# A nanobody against a BspA family leucine-rich repeat protein

The surface this nanobody covers is a patch of loops, where aliphatic side chains lie among aspartates, arginines and histidines. It belongs to a BspA family leucine-rich repeat surface protein from Coriobacteriia, and the sequence here may be just one domain of it.

Target: MPAIGLPSAIRTACMFRGCRSLTSLDMAGYDLHSAVDLHHMFSECWKLEQVGASTWNIPRASDVNKMFFDCQNLHEDLRHWQLTHLILADGFSLNSPGILVPDGIDNASIRRDR

Starting nanobody: QVQLVESGGGSVQAGGSLRLSCAASGSVDSILPAGWYRQAPGKQRELVAAINSDGSTDYADFVKGRFTISRDNAKNTVYLQMNSLKPEDTAVYYCKAVVLPAGRGGETDLYWGQGTQVTVSS

Numbering is sequential along each chain, with no antibody scheme. All structures and outcomes here are computed, and none is a laboratory measurement.

In the starting complex, the nanobody's L32, P33 and V98 gather around the target's V36. Its CDR2 loop lies by the target's D63, N65 and L88, while CDR3 reaches the target's R60, H85, L86 and I87.

Each mutant carries one or two swaps in the nanobody and is compared with the baseline, the best design up to that point.

## P33A+Y59D

P33, in CDR1, rests against the target's V36, S62 and I87. Y59, in CDR2, only grazes the target's I110 and R111.

The pair is predicted to diminish binding, and the mutant has no reliable docked position. Alanine gives up proline's rigidity and some nonpolar surface, while aspartate replaces an aromatic ring with a charge. Either could be responsible.

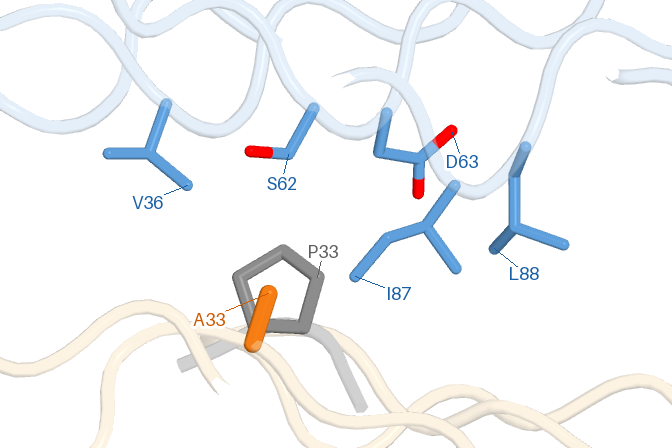
P33A beside the target's V36, S62 and I87, with the old side chain gray, the new one orange and target residues blue. Here and below, any dashes link polar atoms that lie close in one sampled model; the text follows the consensus of the predictions, so the two can differ.

## D58K+V98I

D58, in CDR2, hydrogen-bonds to the target's N65 and leans on its L88, close to the like charge of its D90. V98, in CDR3, contacts the target's V36 and H85.

The predicted effect is negative, and the placement of the nanobody becomes uncertain. Lysine looks like a natural partner for D90, but it may be too long here, or isoleucine may crowd V36.

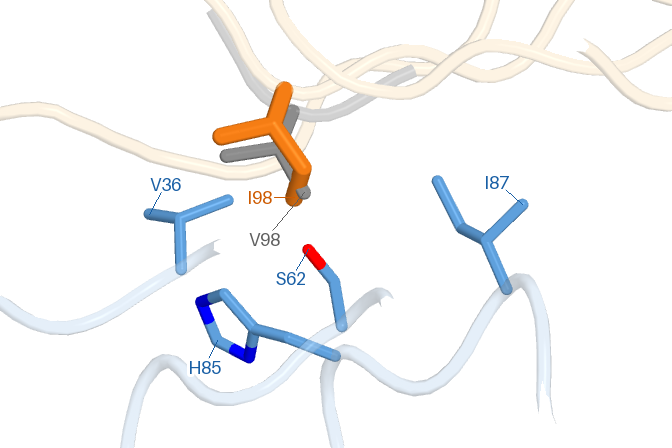
V98I with the target's V36, S62, H85 and I87.

## D54G+D58N

D54, in CDR2, just brushes the target's H39. D58 again starts out bonded to the target's N65, near its L88 and D90.

This mutant is expected to enhance affinity and becomes the baseline. G54 has no lasting contact, N58 touches its three target neighbors only lightly, and the nanobody's N52 gains packing against L88. Asparagine keeps aspartate's shape without its charge, so relief of repulsion from D90 is a plausible reason, though the glycine may also contribute.

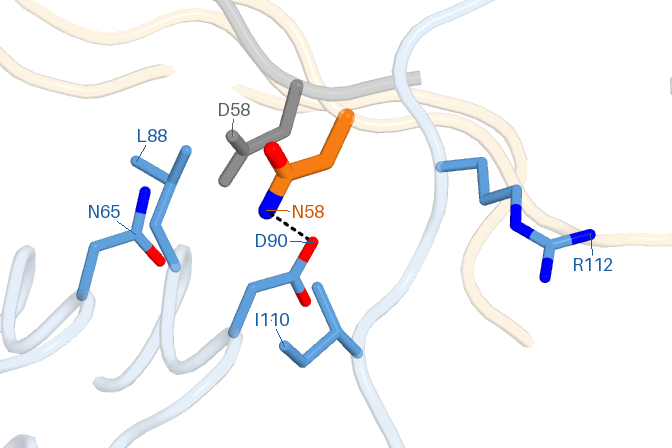
D58N with the target's N65, L88 and D90.

## P33W+S56I

In the new baseline, P33 nestles among the target's V36, D63, I87 and L88. S56, in CDR2, scarcely reaches the target's L88.

These swaps are expected to hurt badly, and no convincing complex emerges. Tryptophan probably cannot fit a space that holds a compact proline ring, although the isoleucine cannot be cleared of blame.

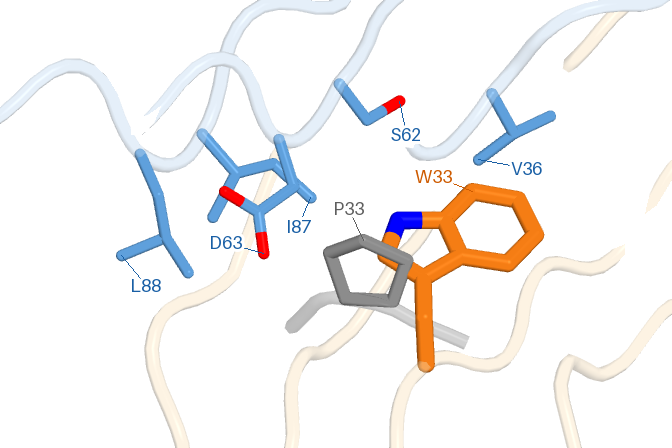
P33W amid the target's V36, D63, I87 and L88.

## S53T

S53, in CDR2, hydrogen-bonds to the target's R11 in the starting design, but has no consistent partner in the current baseline.

Threonine is predicted to boost binding, and the swap is kept. T53 forms a hydrogen bond to the target's D37, and with only one change the credit is clear. Both residues carry a hydroxyl, so threonine's extra methyl probably helps by holding it toward the carboxylate.

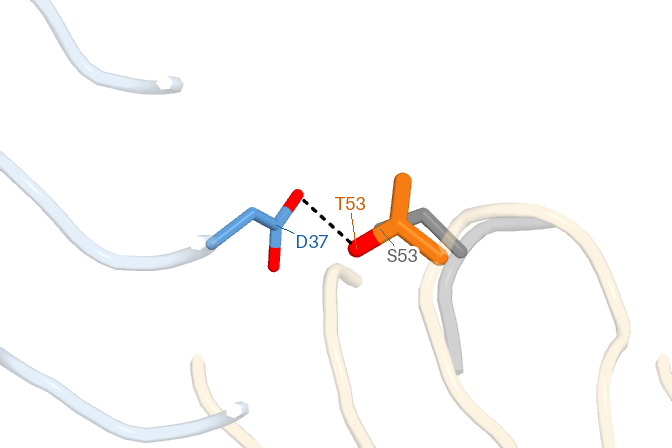
S53T next to the target's D37.

## G54D+S56E

G54 makes no regular contact with the target, and S56 lies at the fringe of the target's L88.

The predicted effect is about neutral, so the baseline stands. The restored D54 forms a salt bridge with the target's R11 and a hydrogen bond to its H39, but also sits near its negative D37. Attraction and repulsion may cancel. E56 only skims the target's H40 and L88.

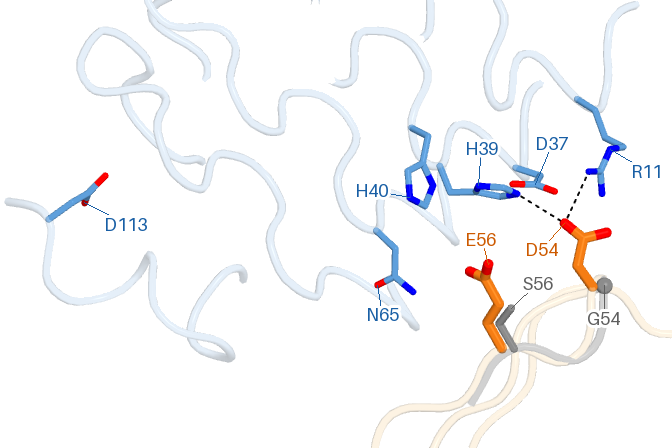
G54D and S56E with the target's R11, D37, H39 and H40.

## T57I

T57, in CDR2, makes a hydrogen bond to the target's D113.

Isoleucine is expected to reduce affinity. I57 finds no stable contact with the target. It branches like threonine but has no hydroxyl to offer a carboxylate, so the missing bond is the likely cost.

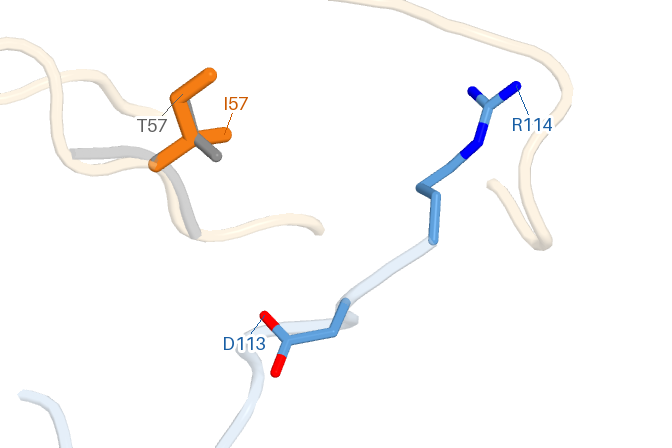
T57I near the target's D113 and R114.

## E107P+T108V

Both positions are in CDR3. E107 now only grazes the target's R60, while T108 hydrogen-bonds to that arginine through the backbone.

Predicted binding is essentially unchanged, and neither swap is kept. P107 is as marginal as the glutamate. V108 retains the backbone bond, which needs no side-chain hydroxyl, and packs against the target's V36. Meanwhile the nanobody's P33 loses the target's L88, perhaps offsetting that gain.

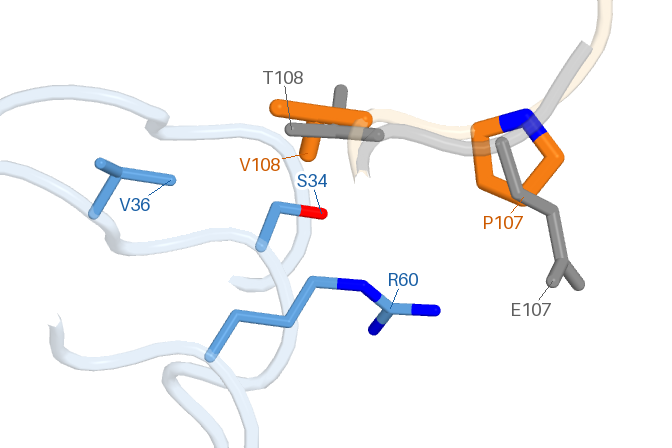
E107P and T108V with the target's S34, V36 and R60.

## S56E+P101F

S56 has only its glancing contact with the target's L88, and P101, in CDR3, has no persistent partner.

Together the swaps are expected to help, and both enter the baseline. E56 lightly touches the target's H40 and L88, while F101 makes no dependable contact. The nanobody's T108 trades its backbone bond to the target's R60 for packing on V36, and its D109 loses a hydrogen bond to the target's H85.

These contacts do not explain the gain. Replacing proline may let CDR3 settle differently, but neither swap is tested alone.

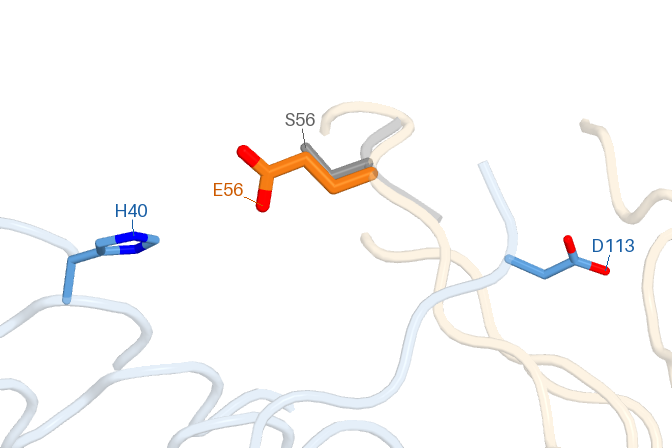
S56E with the target's H40 and D113.

## I51W+A97L

I51, in CDR2, barely reaches the target's L88, and A97, in CDR3, is similarly peripheral to the target's I87.

The predicted effect is strongly negative, with no trustworthy binding arrangement. In nanobodies these positions usually point into the fold, so larger side chains may displace neighbors that do face the target, such as the nanobody's N52 and K96.

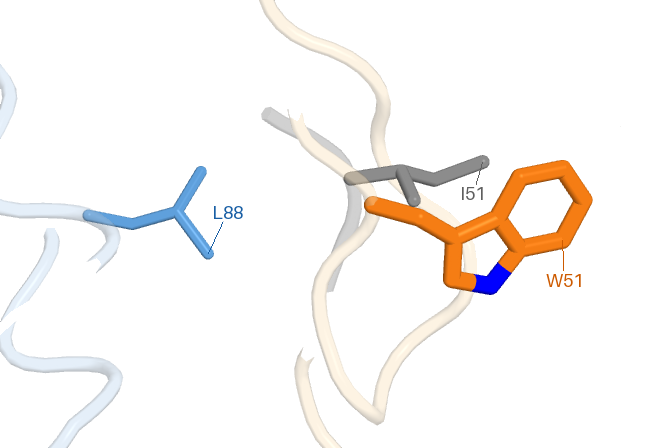
I51W near the target's L88.

## I51Y+N52Y

I51 has little contact with the target, whereas N52 hydrogen-bonds to the target's D63 and rests on its L88.

The two tyrosines are predicted to diminish binding sharply, leaving the docking unresolved. A large ring at 52 is unlikely to reproduce asparagine's short reach to D63, and another at 51 may distort the loop.

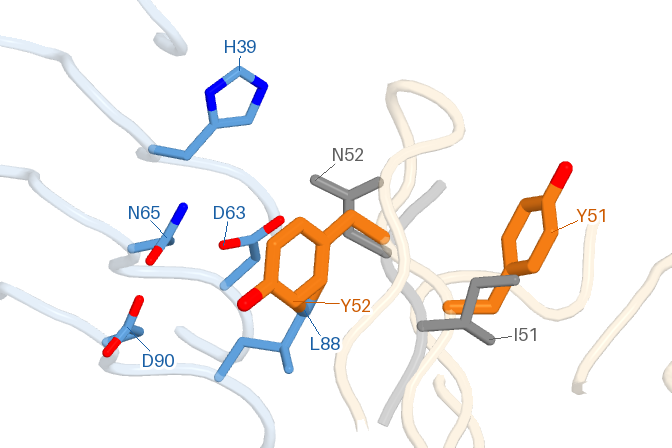
I51Y and N52Y with the target's D63, N65 and L88.

## I51P+Y59P

I51 still only brushes the target's L88, and Y59 now has no regular target contact.

A large drop in affinity is expected, and the nanobody finds no well-defined position. Proline lacks a backbone NH and fits poorly in strands like those flanking the CDR2 turn. The damage is therefore probably to the nanobody's own structure.

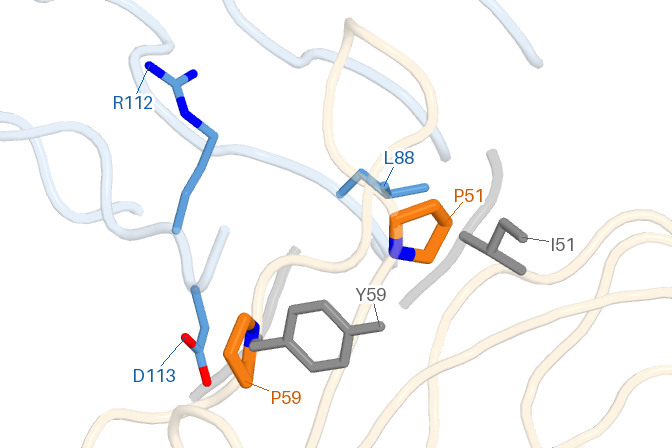
I51P and Y59P laid onto the earlier design's pose, with the target's L88, R112 and D113.

## L32F+N58V

L32, in CDR1, packs against the target's V36. In this baseline, N58 hydrogen-bonds to the target's N65 and lies against its D90.

The mutant is expected to hurt binding severely. F32 spreads across the target's I10, R11 and V36, and V58 meets its L88 and D90 but cannot bond to N65. The nanobody's T53 loses its bond to the target's D37, and P33 exchanges the target's L88 for D63. The added nonpolar contact apparently cannot repay the lost polar bonds.

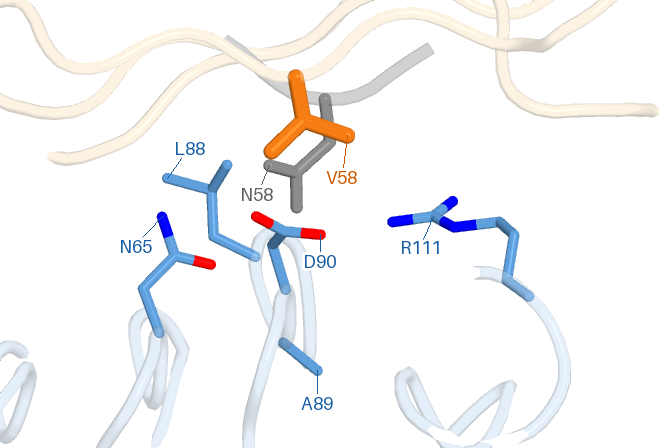
N58V with the target's N65, L88 and D90.

## A34R+T108G

A34, in CDR1, makes faint contact with the target's I87, and T108 sits against the target's V36.

The predicted effect is heavily negative, and no credible pose remains. Arginine brings length and charge to a probably cramped position, while glycine removes the side chain covering V36 and may loosen CDR3. Their shares of the loss cannot be separated.

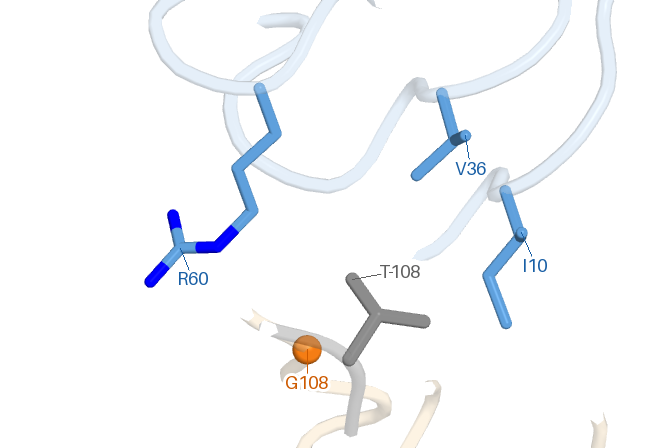
T108G with the target's I10, V36 and R60.

## N58K+T108W

N58 engages the target's N65 and D90, while T108 helps cover the target's V36.

This combination is expected to reduce affinity greatly. Yet K58 forms a salt bridge with D90, W108 contacts the target's V36, R60 and H85, and the nanobody's E56 bonds to the target's H40. The nanobody's P33 and N52 also gain packing on the target's D63.

Against that, the N65 bond disappears, and P33 loses the target's V36 and L88. The larger side chains may shift the nanobody off its central packing, at a cost the salt bridge cannot cover.

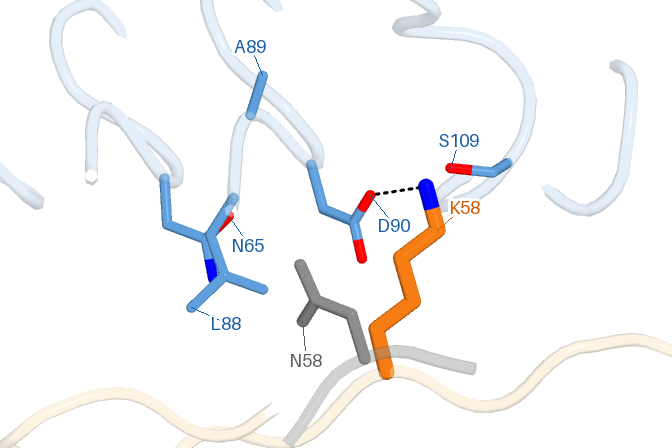
N58K with the target's N65, L88 and D90.

## E56D+V98P

E56 skirts the target's H40 and L88, and V98 presses on the target's V36.

Binding is predicted to diminish steeply. The shorter D56 has no steady partner, although P98 still touches V36. The nanobody's P33 gains the target's D63 but loses its S62 and I87, and N52 loses the target's L88. Proline may bend the base of CDR3 and disturb the packing nearby, though the aspartate could play a part.

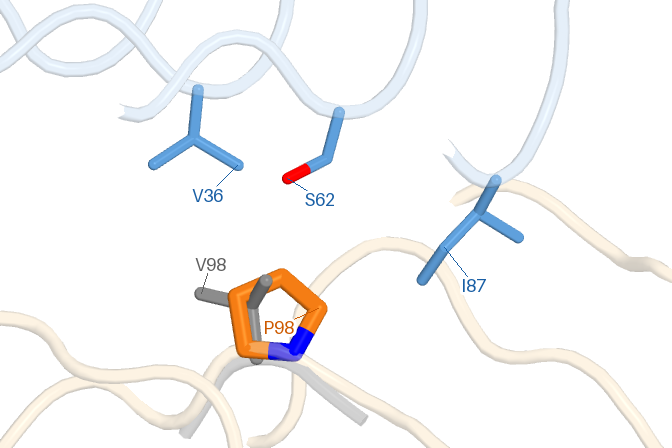
V98P with the target's V36, S62 and I87.

## The resulting design

The best design overall carries S53T+D54G+S56E+D58N+P101F. It has a confidently modelled interface and is predicted to bind far better than the starting nanobody.

Final nanobody: QVQLVESGGGSVQAGGSLRLSCAASGSVDSILPAGWYRQAPGKQRELVAAINTGGETNYADFVKGRFTISRDNAKNTVYLQMNSLKPEDTAVYYCKAVVLFAGRGGETDLYWGQGTQVTVSS

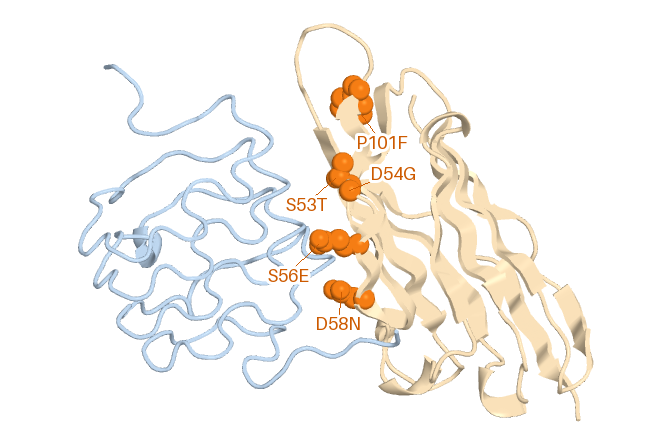
The whole final complex, with the target pale blue, the nanobody pale orange and the side chains that differ from the start as orange spheres.

## What this target wants from a binder

The predictions favor compact, largely nonpolar side chains over the target's V36, I87 and L88. The nanobody's L32, P33, V98 and T108 surround V36, with valine apparently tolerated at 108. P33 and K96 cover I87, while P33, A50 and N52 cover L88. K96 also bonds to the backbone of the target's L86, and L110 rests on the target's H85. A50, K96 and L110 are never varied, so their roles are inferred from structure alone.

Around this center, the predictions favor short, neutral hydrogen-bonding groups in CDR2: N52 for the target's D63, T53 for its D37, and N58 for its N65, beside D90. A hydroxyl at 57 also looks worth keeping. The evidence is cleanest for the two threonines, whose positions are each tested alone.

The changes to avoid, on these predictions, are added bulk at the center, large residues at the nanobody's 34, 51 and 97, prolines at 51, 59 and 98, and either charge at 58. Each of these cautions rests on paired swaps. Overall, the predictions favor a close fit with well-placed hydrogen bonds over extra contacts that disturb it.